A threonine sits in a loop of Gar1, between a proline and an arginine, offering a binder both a hydroxyl group and backbone atoms for hydrogen bonding. Our target is this protein, from the H/ACA RNA-protein complex of Thermoprotei, and our binder is a nanobody. The structures are models, and every statement about binding is a prediction drawn from them, not a measurement.

The target sequence is: MELIPLGSVISVFKDQVVVVKIENPSRIPELGSRAYHKGGLKQVGIVSDIIGPTREPYAVIKMIQGASVSVGEELVYEPRRRKRVR

The starting nanobody is: QVQLVESGGGSVQAGGSLRLSCAASGSTDDISTMAWFRQAPGKGREGVAVISLRTYYADAVKGRFTISQDNAKNTLYLQMNSLKPEDTAMYYCAAAEYYYSRSRLLPPGSYAYWGQGTQVTVSS

Co-folded model of the target and the binder:
Amino acid sequence: MELIPLGSVISVFKDQVVVVKIENPSRIPELGSRAYHKGGLKQVGIVSDIIGPTREPYAVIKMIQGASVSVGEELVYEPRRRKRVR
Amino acid sequence: QVQLVESGGGSVQAGGSLRLSCAASGSTDDISTMAWFRQAPGKGREGVAVISLRTYYADAVKGRFTISQDNAKNTLYLQMNSLKPEDTAMYYCAAAEYYYSRSRLLPPGSYAYWGQGTQVTVSS
């Protein structure tokens, strides 16, 4: 399982939505990518959106039920492979 | 600064096709969203298609128009098929240095850079 650094949590809304400041603006996660706690064992949620200035982007994560994160926590993500449907 | 220049407009009969191009130059590395707008005589400027992380189209053009970008990211295209007289308008290219929370049609004020436009005329 390949895991890539995503960035640090800057806010958490009602244990439903997490906003992460993206560490590497040149490597944007694909929408639908699974996000995990650092160490990769527990899923936090799924990347649902990318927002903000191109040079200072943020990932919006829809949390899975039962997940919890803290502001300042570093997250990682799994690159998503999608087969094109014609 | 980013400069946008449209081309490919012209006159065509209903049912025909045109391909618009928009050449981007200058400091383009930070462009993350590009779009086509159009303005018919006596009407406001309206969104046609947008490309960013996803593509979105106005209902009036879905299935007929395709927005695309070359891999060098310097040229935006609009393939316009099955053209109708109501597609007659000045078509504008627009760009932004910003990811938006919804990759959908956005109002003109969301875009920092604009081309001068290219005229499309569809005759019945």

Numbering runs sequentially along each chain, without an antibody scheme. On the target, a strand from Ser48 to Ile51 leads into the loop carrying Gly52, Pro53, Thr54, Arg55 and Pro57, with Ile28 and Leu31 nearby. The nanobody approaches with all three CDR loops. Every mutation is made in the nanobody, on the best design so far.

We begin with proline in place of Tyr99. This CDR3 tyrosine lies against the target's Ile28, Ile50, Ile51, Thr54 and Pro57, and forms a backbone hydrogen bond with Gly52. The modelled interface deteriorates sharply. No reliable pose emerges, probably because proline cannot cover this largely hydrophobic patch as tyrosine does, and it also constrains the backbone.

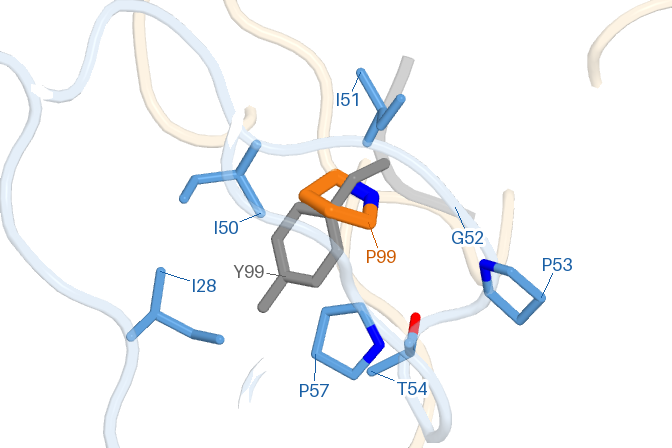
Proline in place of Tyr99, overlaid on the earlier pose, with the old side chain gray, the new one orange and target residues, including Ile28, Ile50 and Pro57, blue. These views use one predicted model apiece and draw its polar contacts as dashes; the description keeps to bonds found in a majority of the models.

Next comes arginine in place of Tyr100, which only grazes the target's Asp49, Ile50 and Ile51. A large deterioration follows, and the mutant cannot be placed with confidence. Such light contacts do not explain the loss.

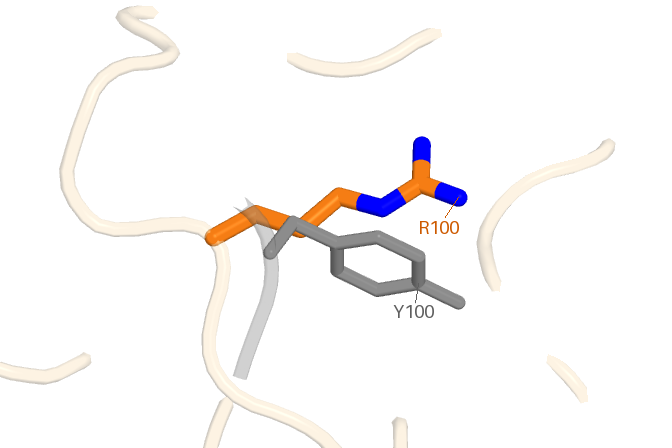
Arginine in place of Tyr100, with no target residue near enough to appear.

Now take lysine in place of Tyr98 and phenylalanine in place of Tyr99. Tyr98 rests on the target's Gly52 and Pro53 and hydrogen-bonds to Thr54 through backbone, while Tyr99 covers the hydrophobic patch. The modelled interface deteriorates greatly, leaving no dependable pose. One position loses a ring and the other a hydroxyl, and we cannot separate the effects.

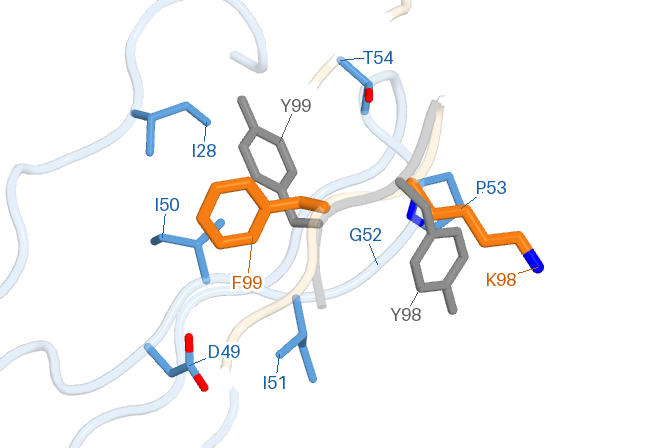
Lysine at 98 and phenylalanine at 99, overlaid on the earlier pose beside the target's Ile50, Gly52 and Pro53.

Another mutant has glycine in place of Ser32 and aspartate in place of Ala112. Ser32, in CDR1, touches and hydrogen-bonds to the target's Thr54; Ala112 has no lasting contact. The modelled interface improves, and both mutations are kept. Gly32 only brushes Thr54, Asp112 makes no steady contact, and the nanobody's Glu97 and Tyr98 each lose a hydrogen bond to Thr54. The contacts therefore do not account for the gain.

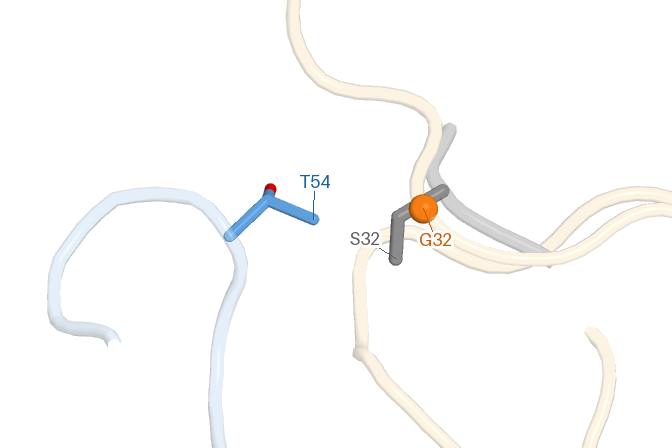
Glycine in place of Ser32, near the target's Thr54.

Consider proline in place of Ser101, a CDR3 residue that hydrogen-bonds to the target's Asp49 and the backbone of Ile50. Here the modelled interface improves, so the proline is carried forward. It gives up those bonds and settles against the target's Ile51. Its nonpolar ring plausibly suits the isoleucine, and its rigidity may steady CDR3.

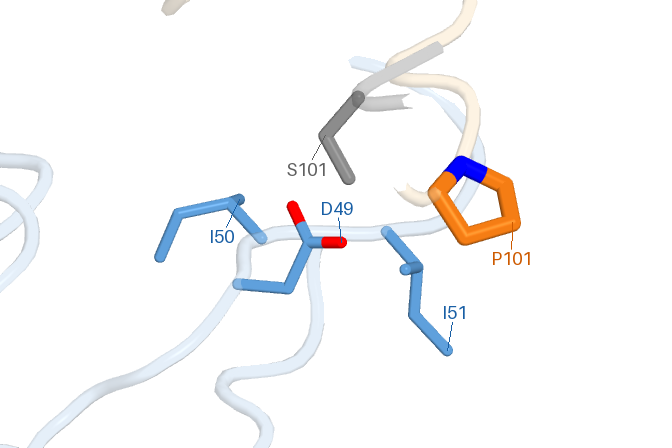
Proline in place of Ser101, with the target's Asp49, Ile50 and Ile51.

With tryptophan in place of Tyr98, we change the ring lying over the target's Gly52 and Pro53. The modelled interface deteriorates. Tryptophan touches the same residues, but the nanobody's Asp30 no longer rests against the target's Arg55. In this setting, the larger ring may shift the fit.

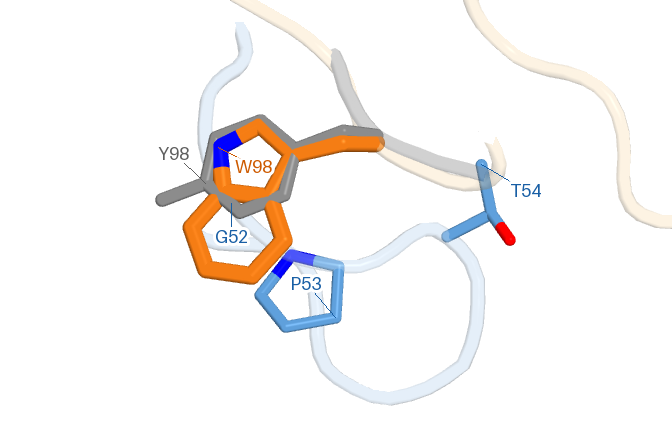
Tryptophan in place of Tyr98, beside the target's Gly52, Pro53 and Thr54.

The next mutant combines histidine in place of Glu97, isoleucine in place of Tyr98 and asparagine in place of Pro101. The old residues provide, respectively, a backbone bond to the target's Thr54, cover for Gly52 and Pro53, and contact with Ile51. The deterioration is severe, and no trustworthy pose remains. With so much of CDR3 altered, no single mutation can be blamed.

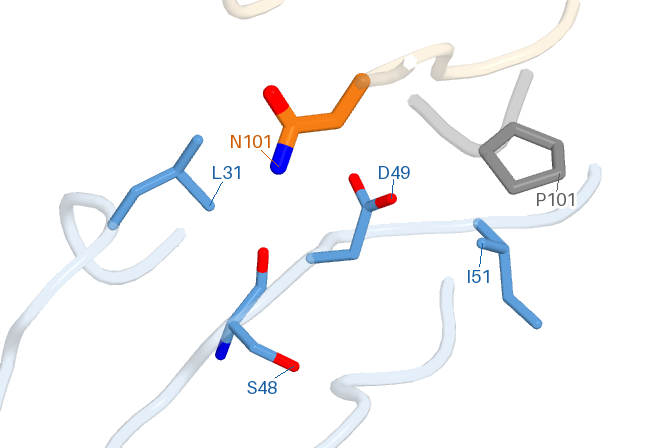
Asparagine in place of Pro101, overlaid on the earlier pose near the target's Asp49 and Ile51.

What about glutamate in place of Asp30? This CDR1 aspartate lies against the target's Arg55, forms a salt bridge with it, and has a backbone hydrogen bond to Thr54. The modelled interface is essentially unchanged, and the aspartate stays. Glutamate reproduces these contacts, suggesting that the flexible arginine accommodates either length of acid.

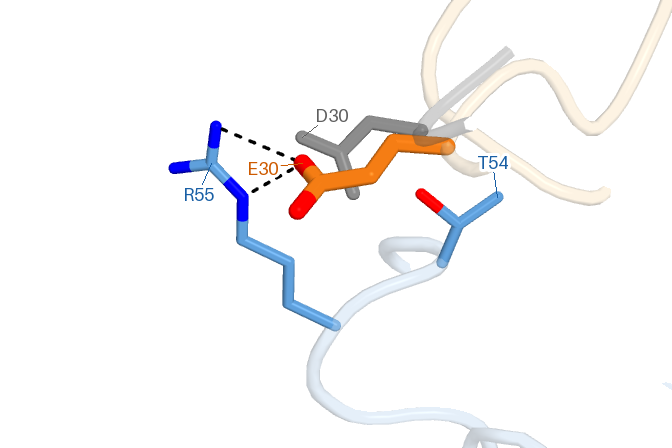
Glutamate in place of Asp30, with the target's Thr54 and Arg55.

Now put isoleucine in place of Asp30, leucine in place of Tyr98 and histidine in place of Tyr99. These positions meet the target's Arg55, its Gly52 and Pro53, and its hydrophobic patch. The modelled interface deteriorates heavily, and the binder's placement becomes uncertain. Losing the acid or either tyrosine could be responsible.

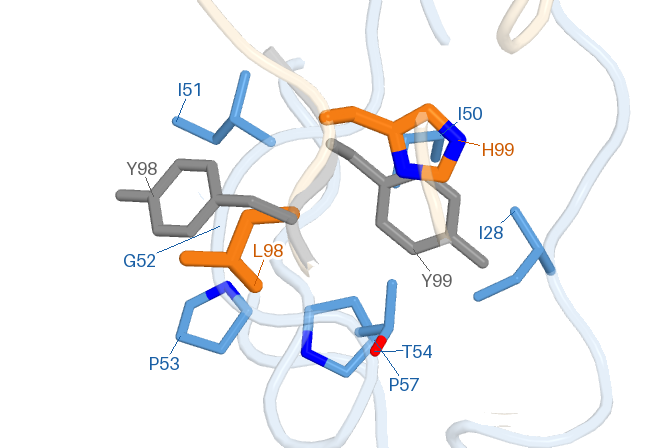
Leucine at 98 and histidine at 99, overlaid on the earlier pose by the target's Ile50, Pro53 and Pro57.

Further along CDR3, we try asparagine in place of Pro107, which has no steady contact with the target. The modelled interface improves, and this becomes the best design so far. Asn107 also stays clear, but the nanobody's Leu53 gains contact with the target's Ile28, while its Arg54 loses a hydrogen bond to the target's Ser48 backbone. The benefit is presumably indirect, perhaps through loop shape.

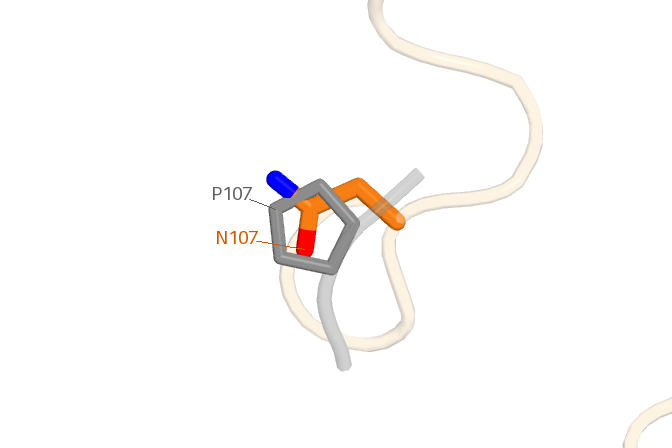
Asparagine in place of Pro107, with no target residue close enough to show.

Take aspartate in place of Glu97, isoleucine in place of Tyr99 and alanine in place of Pro101. Glu97 bonds through backbone to the target's Thr54, Tyr99 spans the hydrophobic patch, and Pro101 meets Ile51. The result is a steep deterioration, without a credible pose. Each side chain shrinks, so lost packing is a plausible cause, though we cannot say where.

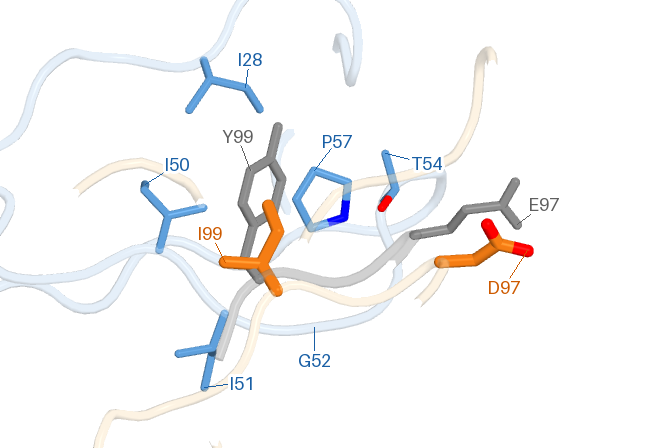
Aspartate at 97 and isoleucine at 99, overlaid on the earlier pose near the target's Ile50, Gly52 and Thr54.

Next is leucine in place of Tyr98 alone. The tyrosine covers the target's Gly52 and Pro53 and again has its backbone bond to Thr54. The modelled interface deteriorates greatly. Leucine still reaches Gly52 and Pro53, but the bond disappears and the nanobody's Tyr99 loses touch with the target's Ile28. A flat ring probably fits this glycine-proline surface better than a branched chain, and may help position its neighbour.

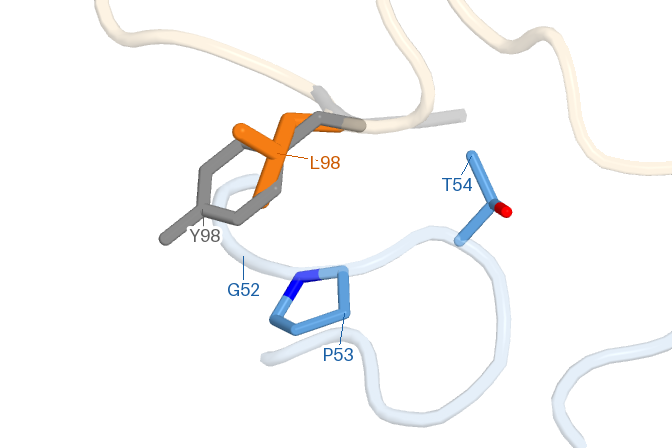
Leucine in place of Tyr98, with the target's Gly52, Pro53 and Thr54.

Now pair phenylalanine in place of Leu53 with threonine in place of Tyr99. Leu53, in CDR2, nestles against the target's Ile28, Leu31 and Ile50, adjoining the patch under Tyr99. Severe deterioration results, with no convincing placement. Threonine is probably too small to stand in for tyrosine, although the phenylalanine may contribute.

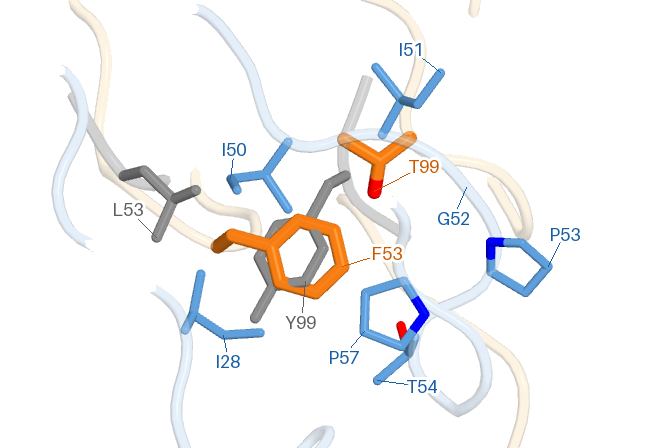
Phenylalanine at 53 and threonine at 99, overlaid on the earlier pose by the target's Ile28, Ile50 and Pro57.

Another combination is leucine in place of Tyr56, tryptophan in place of Tyr98 and isoleucine in place of Tyr100. Tyr56 has no steady contact, Tyr98 meets the target's Gly52, Pro53 and Thr54, and Tyr100 skims Ile50 and Ile51. The modelled interface improves, and all three mutations are kept. Trp98 preserves the tyrosine's contacts, Ile100 grazes the target's Ile50, and Leu56 stays clear. The nanobody's Arg54 regains its bond to the target's Ser48, and its Arg102 gains a backbone bond to the target's Asp49. Tryptophan alone was unfavourable in an earlier design, so context seems to matter, and the credit belongs to the combination.

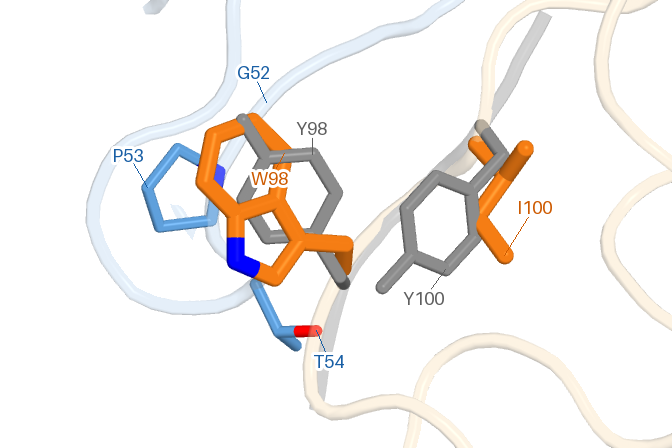
Tryptophan at 98 and isoleucine at 100, shown with the target's Gly52, Pro53 and Thr54.

We turn to alanine in place of Gly32, phenylalanine in place of Leu53 and arginine in place of Pro101. Gly32 brushes the target's Thr54, Leu53 contacts Ile28 and Ile50, and Pro101 lies on Ile51. The modelled interface deteriorates sharply. Ala32 sits closer against Thr54, Phe53 trades Ile28 for Leu31, and Arg101 only skims Asp49 and Ile51. The nanobody's Arg54 also loses its Ser48 bond. The added bulk may collectively unsettle the fit.

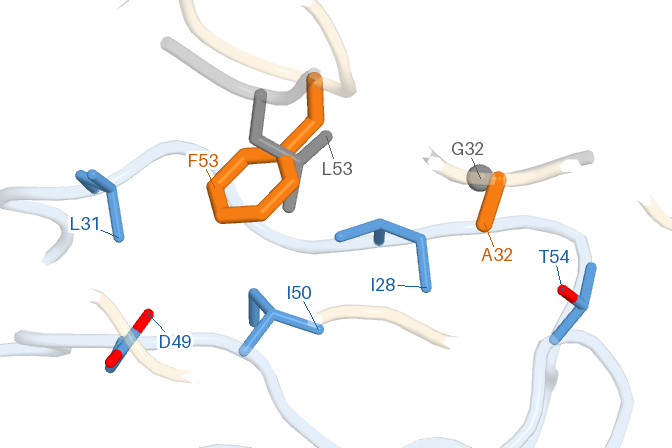
Alanine at 32 and phenylalanine at 53, with the target's Ile28, Leu31, Ile50 and Thr54.

Consider glutamate in place of Asp30 together with lysine in place of Pro101, the residues meeting the target's Thr54 and Arg55, and its Ile51, respectively. The modelled interface deteriorates. Glu30 keeps the salt bridge and adds a hydrogen bond to Thr54, while Lys101 makes only glancing contact with the target's Asp49 and Ile51. Since glutamate alone was neutral earlier, losing the proline is the likelier cause.

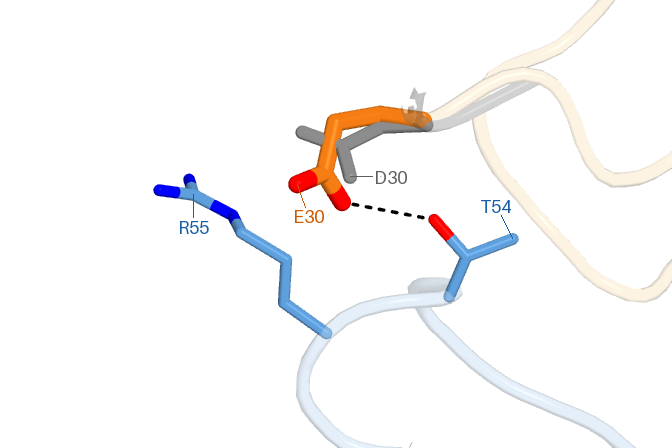
Glutamate in place of Asp30, beside the target's Thr54 and Arg55.

With serine in place of Tyr99, we return to the residue covering the target's hydrophobic patch. The modelled interface deteriorates drastically, and no pose can be trusted. Serine has a hydroxyl and an ordinary backbone, so these evidently do not suffice without the ring.

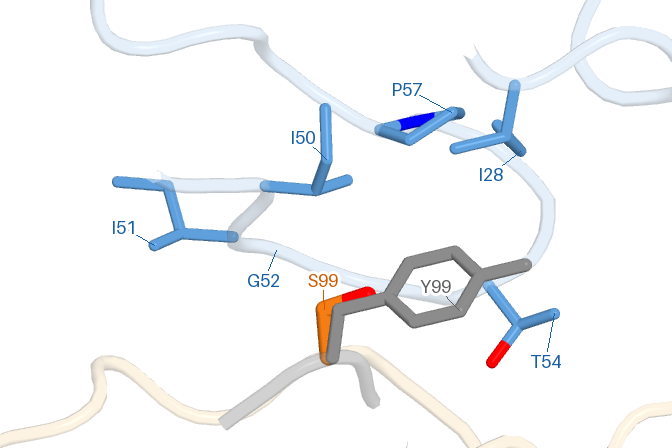
Serine in place of Tyr99, overlaid on the earlier pose among the target's Ile28, Ile50, Ile51 and Pro57.

Now take histidine in place of Arg54, tryptophan in place of Tyr99 and serine in place of Pro101. The nanobody's Arg54 touches the target's Leu31, bonds to the Ser48 backbone and forms a salt bridge with Asp49; Tyr99 covers the patch, and Pro101 meets Ile51. The deterioration is large. His54 has only a hydrogen bond to Asp49, Trp99 keeps most of the tyrosine's contacts but misses Pro57, and Ser101 just brushes Asp49 and Ile51. Each loss may contribute.

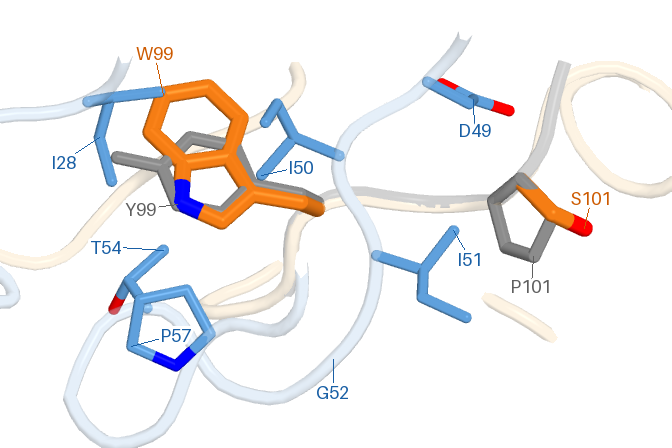
Tryptophan at 99 and serine at 101, with the target's Asp49, Ile50, Ile51 and Pro57.

The best design overall carries Gly32, Leu56, Trp98, Ile100, Pro101, Asn107 and Asp112. Its modelled interface is greatly improved over the start and is predicted with confidence.

Its sequence is: QVQLVESGGGSVQAGGSLRLSCAASGSTDDIGTMAWFRQAPGKGREGVAVISLRTLYADAVKGRFTISQDNAKNTLYLQMNSLKPEDTAMYYCAAAEWYIPRSRLLNPGSYDYWGQGTQVTVSS

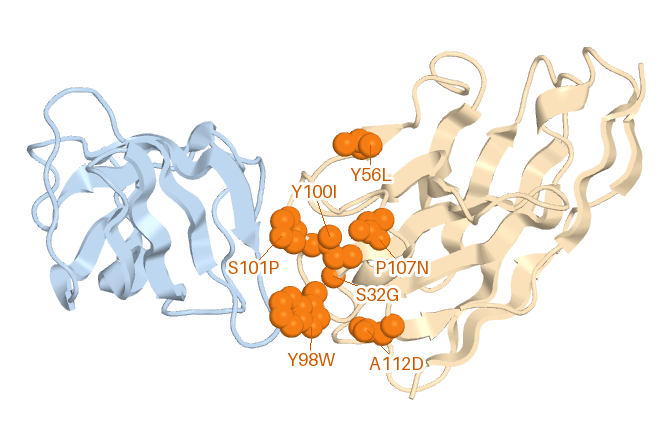
The whole final complex, with the target pale blue, the nanobody pale orange and the side chains that differ from the start as orange spheres.

What does this target want? The predictions favour tyrosine at binder position 99, covering the target's Ile28, Ile50, Ile51 and Pro57 while its backbone pairs with Gly52. Every mutant lacking it deteriorates greatly, though only proline and serine are tried alone. They also favour an aromatic ring at 98 over the target's Gly52 and Pro53, tyrosine or tryptophan according to context, and proline at 101 against Ile51. Around this core, the best model keeps Leu53 against the target's Ile28 and Ile50, and backbone bonds from positions 30, 97 and 98 to Thr54. It also matches charges, with an acid at 30 for the target's Arg55 and arginine at 54 for its Asp49.

The predictions argue against small residues at 99, leucine at 98, arginine at 100 and, less directly, long basic side chains at 101. They also favour exploring positions with little or no target contact, such as 107, where a change can improve the modelled interface from a distance.